The target is a bacterial CoA-binding domain-containing protein.

Target sequence: MKEYTLVMGASENVQRYSNMAVRKLLNYNHKVKAFGNREGEINSVAITKDLIPYTDIDTITLYLNPTNQKPFYDYILGLNPRRVIFNPGTENRELQGKLKNAGIEYEEACTLVLLSINKY

Starting nanobody, numbered sequentially along the chain: QVQLVESGGGLVQAGDSLRLSCAASGRTSEIDLMAWFRQAPGKEREFVAAIDWVFRMTYYADSVRGRFTISKDNAKNTVNLRMNSLKSEDTAIYYCAADDVDSEGNLNGTNGLNYWGQGTQVTVSS

Predicted structure:
Amino acid sequence: MKEYTLVMGASENVQRYSNMAVRKLLNYNHKVKAFGNREGEINSVAITKDLIPYTDIDTITLYLNPTNQKPFYDYILGLNPRRVIFNPGTENRELQGKLKNAGIEYEEACTLVLLSINKY
Amino acid sequence: QVQLVESGGGLVQAGDSLRLSCAASGRTSEIDLMAWFRQAPGKEREFVAAIDWVFRMTYYADSVRGRFTISKDNAKNTVNLRMNSLKSEDTAIYYCAADDVDSEGNLNGTNGLNYWGQGTQVTVSS
């Protein structure tokens, strides 16, 4: 069963929403992988710069703007998650079209809010 | 500390409308999310609707989507839940809840929100 959430756009900066998302996901007992442009660590979750071909990603939550998403379209599709979450400011019609064609669900929502209201 | 006070509950008939209000007071500048939950007798508390302060996005449980509307009044730090087309299964105690910005991510609760009101009863008779 796919169990992991992949946070794309992860940062060690505690003031960034992606950092808060990693910490909140862990606090709510979700399994987390993190991808970002700088290697680092958030509460024992390593941030990798590498496009690791994970086989167990249920959810990708995006903290990348549409321009910064473009290099990762094939990677995201290839991970074949159940869903992709577009956090505020990351909405991308082009990628959403590709996700729909691949049968991958998506939603526009704040991951922190979904966790708070038990809809994650 | 934040205090939440619900109002507007009562006894109505199926098909009626009702408006719940939640007033936040205290250190309200830290609030970034307000929500409504409900708990019917013998059931677990369930999510109803939420609105965030930052992006003004609204969220609804499937069971109320299209019938309930959440909105906020920034001037009064008040969140309203307009409940249309009420059904007997909407009978519950309705709780207002809020979360704040936790700059360090120190979450004391396992699920849910940090602040809760006392609840207001909504009873829908058939």
């Amino acid at each position: 069963m796919k169990e992991y959430t992949l946070v794309m756009g992860a940062s060690e900066n505690v003031q960034r929403y992606s950092n808060m998302a990693v910490r909140k996901l862990l606090n709510y007992n979700h399994k987390v992988k993190a991808f970002g442009n700088r290697e680092g660590e958030i509460n024992s979750v390593a941030i990798t710069k590498d496009l690791i071909p994970y086989t167990d990603i249920d959810t990708i939550t995006l903290y990348l703007n549409p321009t910064n998403q473009k290099p990762f379209y094939d990677y995201i599709l290839g991970l074949n998650p159940r869903r992709v979450i577009f956090n505020p400011g990351t909405e991308n019609r082009e990628l959403q079209g590709k996700l729909k064609n691949a049968g991958i669900e998506y939603e526009e929502a704040c991951t922190l809010v979904l966790l708070s209201i038990n809809k994650y | 500390q934040v205090q939440l006070v619900e109002s507007g509950g009562g006894l109505v008939q199926a098909g009626d409308s009702l408006r719940l209000s939640c007033a936040a007071s205290g250190r309200t500048s830290e609030i970034d999310l307000m929500a409504w939950f409900r708990q019917a007798p013998g059931k677990e508390r369930e999510f109803v609707a939420a609105i965030d302060w930052v992006f003004r996005m609204t969220y609804y449980a499937d069971s109320v989507r299209g019938r309930f509307t959440i909105s906020k009044d920034n001037a009064k730090n008040t969140v309203n839940l307009r409940m249309n087309s009420l059904k007997s299964e909407d009978t519950a105690i309705y709780y207002c809840a809020a979360d704040d910005v936790d700059s360090e991510g120190n979450l004391n609760g396992t699920n849910g929100l940090n602040y809760w009101g006392q609840g207001t009863q909504v009873t829908v008779s058939s």

All structures and outcomes here are computed, with effects judged at a predicted interface rather than measured.

Q: Met57, in the binder's CDR2 loop, rests against target Ala109. What does p.Met57Phe do?

A: The mutant comes out behind in the prediction, so the starting design remains the template, the best design so far. No reliable binding pose emerges, though a rigid ring may fit less easily here than flexible methionine.

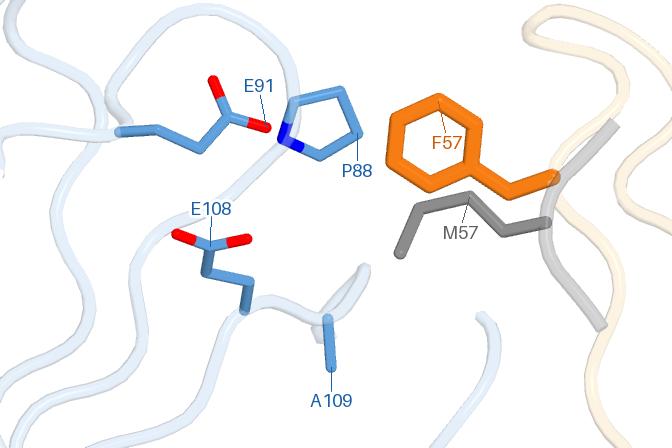
The p.Met57Phe site, with the old side chain in gray, the new one in orange, and target Pro88, Glu91, Glu108 and Ala109 in blue. The close-ups each come from a single predicted structure, whose polar contacts are dashed; the description keeps to bonds found in a majority of the models.

Q: Nearby in CDR2, Phe55 lies against target Tyr17 and Pro88. How does p.Phe55Leu fare?

A: It is expected to reduce affinity and is dropped. The mutant's placement is uncertain, but tyrosine and proline both make good partners for an aromatic face, which leucine lacks.

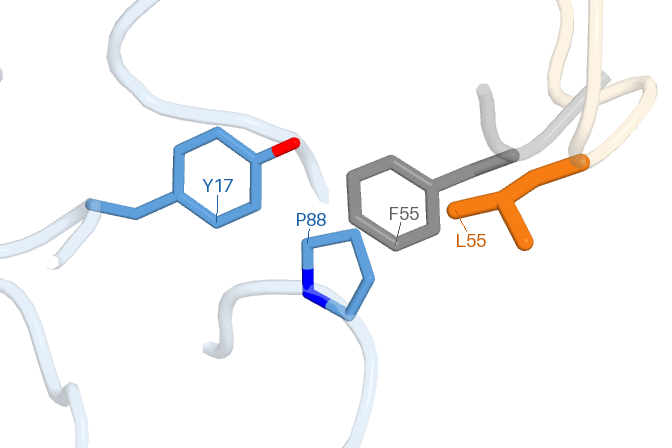
The p.Phe55Leu replacement beside target Tyr17 and Pro88.

Q: The binder's Leu113, in CDR3, only grazes target Ser116. What follows from p.Leu113Phe?

A: This mutant comes out far ahead in the prediction and becomes the template. The ring packs against target Ser116 and Ile117, probably filling space that leucine leaves open.

Other CDR3 contacts shift too. Binder Val101 gains a backbone hydrogen bond to target Lys24 and packing against target Leu112 and Val113. Binder Asp99 loses its salt bridge to target Lys24 and hydrogen bond to target Ser116, and binder Glu104 loses its backbone hydrogen bond to target Arg23. The new contacts apparently outweigh these losses.

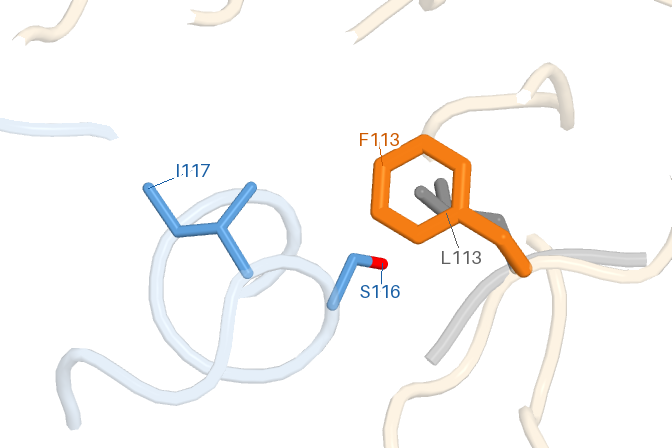
The p.Leu113Phe replacement with target Ser116 and Ile117.

Q: Thr110 in CDR3 brushes target Tyr28. What happens when p.Thr110Gly removes its side chain?

A: The prediction is about level, and the template stays. Glycine makes no lasting target contact, suggesting that threonine's light touch contributes little.

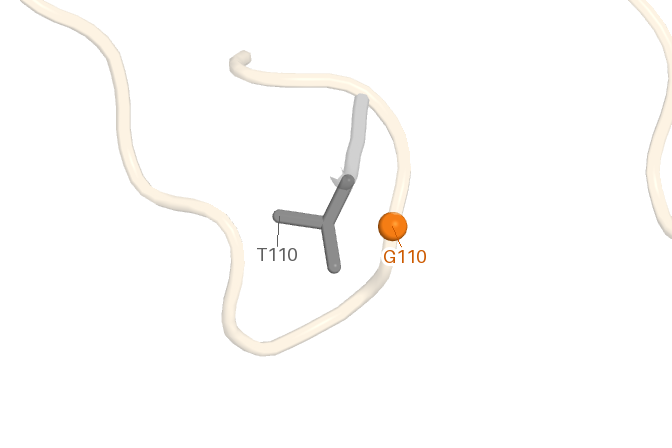
The p.Thr110Gly site, with no target residue near enough to draw.

Q: The backbone of CDR3's Gly112 hydrogen-bonds to target Tyr28. What is the effect of p.Gly112Leu?

A: It is expected to reduce affinity sharply and is set aside. Leucine meets target Tyr28, Ser116 and Asn118, and binder Met57 reaches target Pro88, but the backbone bond disappears. Binder Val101 also leaves target Val113, and binder Glu104 loses a backbone hydrogen bond to target Asn27. Glycine's small size or flexibility may be what lets the loop seat properly.

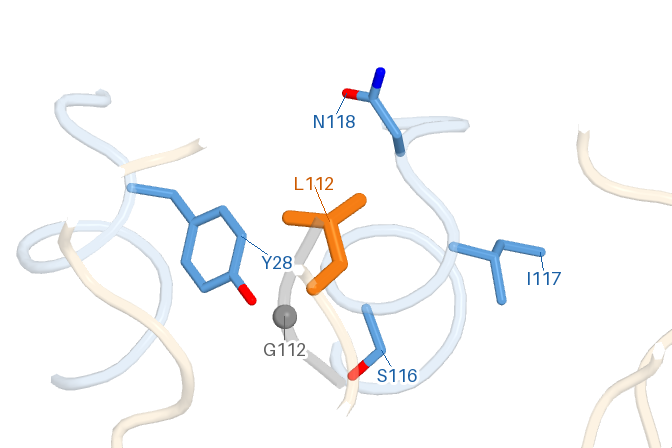
The p.Gly112Leu replacement among target Tyr28, Ser116, Ile117 and Asn118.

Q: Binder Phe55 now contacts target Tyr17, Pro88 and Cys110. Binder Glu104 packs and forms a salt bridge with target Arg23, while its backbone bonds to target Asn27. What about p.Phe55Ile with p.Glu104His?

A: The pair lands far behind in the prediction and is not kept. With no dependable pose, the blame cannot be divided, although the earlier leucine mutant makes the loss of Phe55's ring a suspect.

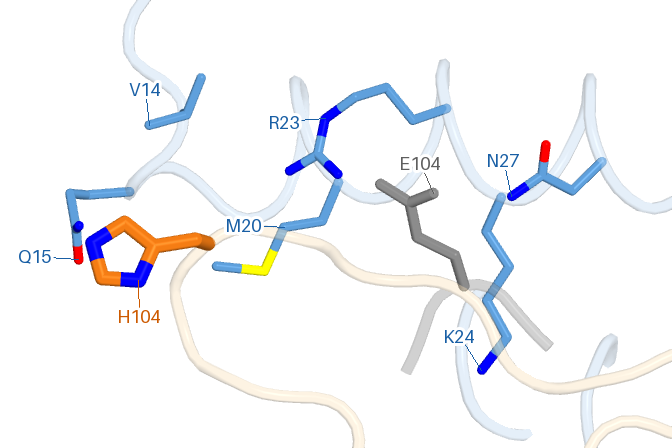
The p.Glu104His replacement laid onto the template's pose, near target Met20, Arg23, Lys24 and Asn27.

Q: Val54 in CDR2 makes glancing contact with target Tyr17. Does p.Val54Ile change anything?

A: Predicted affinity is essentially unchanged, so valine stays. Isoleucine also just skims that tyrosine, and its extra carbon seems to find nothing to fill.

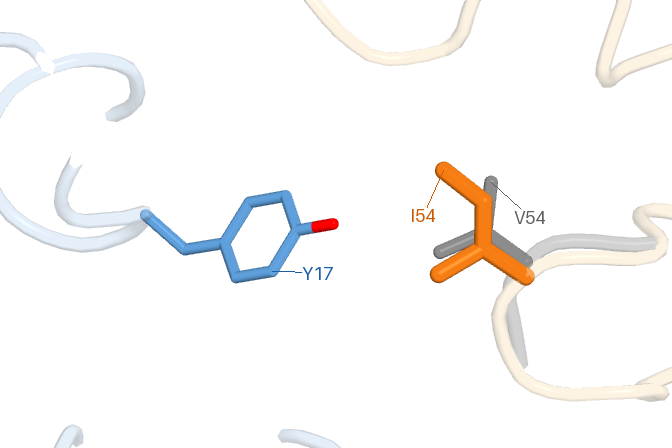
The p.Val54Ile replacement next to target Tyr17.

Q: In CDR3, the Ser103 backbone hydrogen-bonds to target Lys24, and Glu104 engages target Arg23 and Asn27. How do p.Ser103Ile and p.Glu104Met fare together?

A: A large reduction in affinity is expected, and neither is retained. Ile103 only brushes target Lys24 and Leu112, while Met104 lies against target Tyr17, Met20 and Leu112. Binder Val101 loses both its backbone bond and its packing. The two hydrophobic replacements may draw the loop away from its polar partners, though their effects cannot be separated.

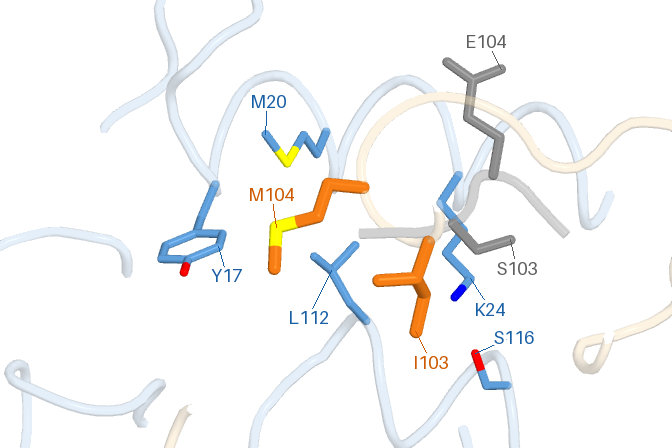
The p.Ser103Ile and p.Glu104Met replacements, with the old binder laid onto the new pose, near target Tyr17, Met20, Lys24, Leu112 and Ser116.

Q: Binder Val101 sits against target Leu112 and Val113, its backbone bonded to target Lys24. What does p.Val101Ile bring?

A: It is expected to enhance affinity and joins Phe113 in the template. Isoleucine keeps the backbone bond and packs against target Cys110 and Val113. A slightly longer branched side chain plausibly fits this hydrophobic patch better without disturbing the backbone.

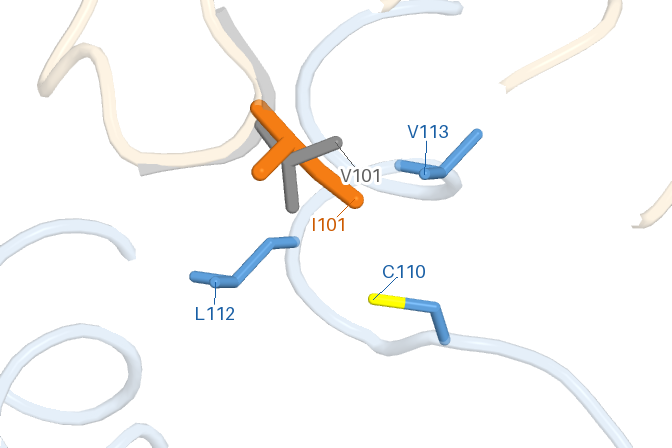
The p.Val101Ile replacement with target Cys110, Leu112 and Val113.

Q: Ala50 in CDR2 lightly touches target Ile117, and binder Gly112 now just skirts target Tyr28 and Ser116. What comes of p.Ala50Ile plus p.Gly112Leu?

A: The mutant comes out far behind in the prediction and is discarded. Its pose is unresolved. Leucine at 112 is costly alone on an earlier template and could explain this, leaving the effect of Ile50 unknown.

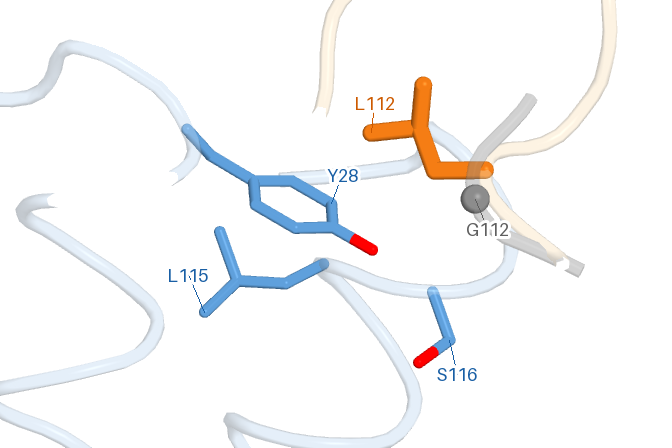
The p.Gly112Leu replacement near target Tyr28, Leu115 and Ser116.

Q: Binder Glu104 has its salt bridge to target Arg23 and backbone bond to target Asn27, while binder Thr110 has no persistent contact. What do p.Glu104Gln and p.Thr110Gly do?

A: Together they come out ahead in the prediction, and both enter the template. Gln104 gives up the salt bridge but keeps the backbone bond, packs against target Arg23 and Lys24, and hydrogen-bonds to that lysine's backbone. Gly110 has no steady partner.

Since p.Thr110Gly alone is neutral on an earlier template, glutamine is the likelier contributor. Its amide can donate a hydrogen bond to a backbone carbonyl, which charged glutamate cannot.

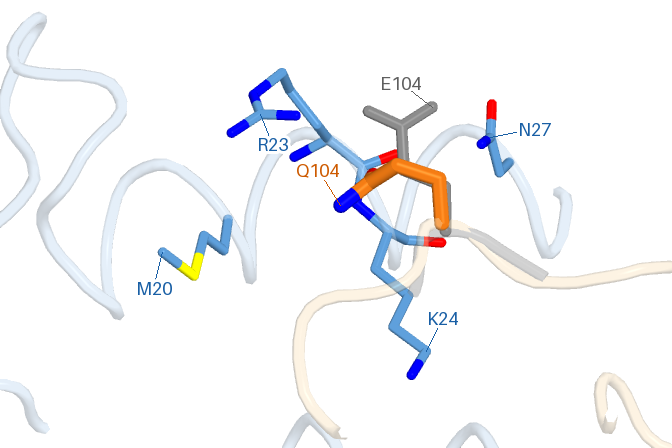
The p.Glu104Gln replacement with target Met20, Arg23, Lys24 and Asn27.

Q: Trp53 in CDR2 has no consistent target contact. How does p.Trp53Phe compare?

A: It roughly ties with the template in the prediction and is not adopted. Phenylalanine finds no partner either. Binder Asn111 gains packing against target Tyr28, apparently to little effect.

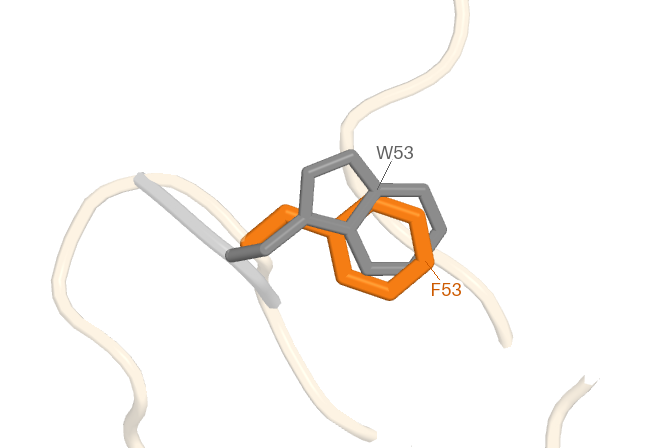
The p.Trp53Phe site, with no target residue within drawing range.

Q: Tyr59 in CDR2 lies across target Ala109, Val113, Leu114 and Ile117, and hydrogen-bonds to the backbone of target Cys110. What happens with p.Tyr59Leu?

A: Affinity is expected to fall steeply, so tyrosine stays. The mutant cannot be placed reliably. Leucine offers neither the broad ring nor the hydroxyl, and so probably sacrifices both packing and the hydrogen bond.

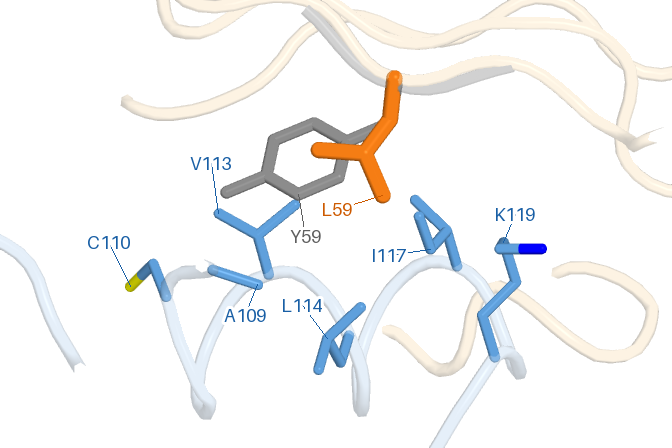
The p.Tyr59Leu replacement laid onto the template's pose, with target Ala109, Cys110, Val113, Leu114 and Ile117.

Q: Glu30 in CDR1 makes no sustained contact with the target. What is the result of p.Glu30Gly?

A: The prediction hardly moves, and the template is unchanged. Glycine is equally unengaged, consistent with a position outside the interface.

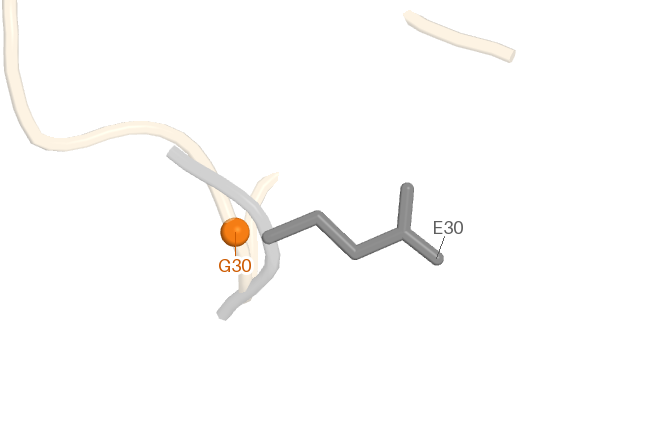
The p.Glu30Gly site, with no target residue close enough to show.

Q: On this template, binder Phe55 rests on target Tyr17, Pro88 and Cys110. How does p.Phe55Leu fare in this setting?

A: It comes out far behind in the prediction and is left out. Again no trustworthy pose appears, suggesting that the changes in CDR3 do not make the ring dispensable.

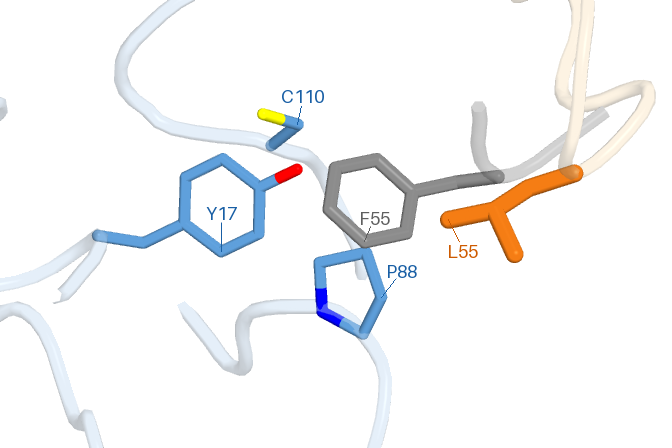
The p.Phe55Leu replacement with target Tyr17, Pro88 and Cys110.

Q: In CDR3, Leu107 leans on target Tyr28, while Asn111 grazes target Tyr28, Ser116, Ile117 and Asn118. What about p.Leu107Asp with p.Asn111Thr?

A: The pair is expected to reduce affinity greatly and is not carried forward. The new contacts are uncertain. Putting a charge where leucine meets an aromatic ring could be costly, but the threonine may also matter.

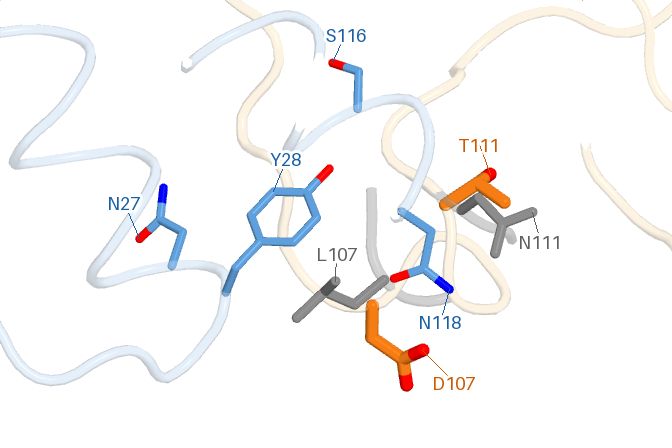
The p.Leu107Asp and p.Asn111Thr replacements near target Asn27, Tyr28, Ser116 and Asn118.

Q: Binder Tyr59 combines hydrophobic packing with a hydrogen bond to the target's Cys110 backbone. What does p.Tyr59Phe do?

A: This mutant falls far behind in the prediction, and the template stands. No convincing pose is found. Only the hydroxyl is removed, and leucine lacks it too, so its hydrogen bond is probably central to this position.

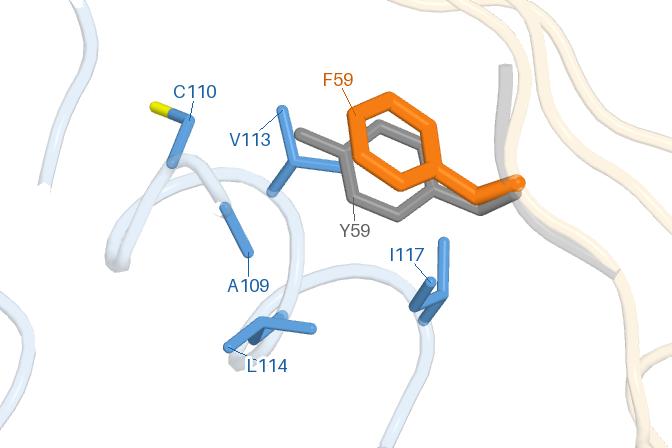
The p.Tyr59Phe replacement laid onto the template's pose, beside target Ala109, Cys110, Val113, Leu114 and Ile117.

The best design overall carries p.Val101Ile, p.Glu104Gln, p.Thr110Gly and p.Leu113Phe. It comes out far ahead of the starting nanobody in the prediction, with a confidently modelled interface.

Final sequence: QVQLVESGGGLVQAGDSLRLSCAASGRTSEIDLMAWFRQAPGKEREFVAAIDWVFRMTYYADSVRGRFTISKDNAKNTVNLRMNSLKSEDTAIYYCAADDIDSQGNLNGGNGFNYWGQGTQVTVSS

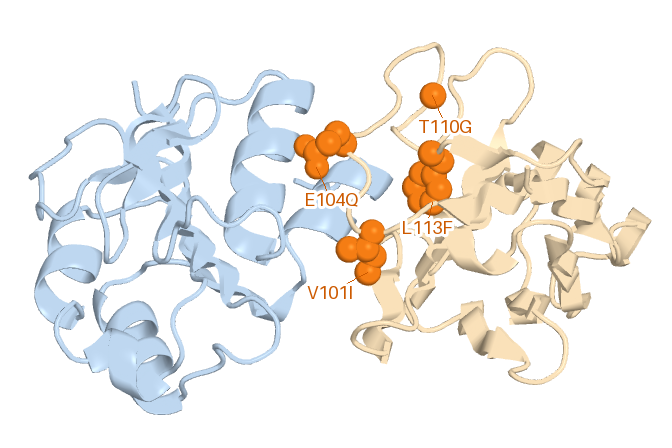
The whole final complex, with the target in pale blue, the binder in pale orange and side chains that differ from the start as orange spheres.

Against this target, the predictions favor hydrophobic coverage of the helix spanning Leu112 to Ile117. In the final model, the binder's aromatic Phe113 covers target Ser116 and Ile117, and its branched Ile101 covers target Leu112 and Val113. Binder Leu33 and Phe47, both untested, add packing against target Val113 and Ile117 respectively. In CDR2, the predictions favor an aromatic ring at 55, facing target Tyr17, Pro88 and Cys110, and tyrosine with its hydroxyl at 59.

Along target Arg23, Lys24 and Asn27, they favor hydrogen bonds from the binder's backbone at 101, 103 and 104, and probably a neutral amide side chain at 104. Binder position 112 does better as glycine, and Leu107 is most safely left against target Tyr28.

The changes to avoid in the binder, as modelled, are losing the ring at 55 or the hydroxyl at 59, placing phenylalanine at 57 or leucine at 112, making 103 and 104 hydrophobic together, and pairing aspartate at 107 with threonine at 111. The single replacements tried at 30, 53, 54 and 110, where target contact is faint or absent, make little predicted difference.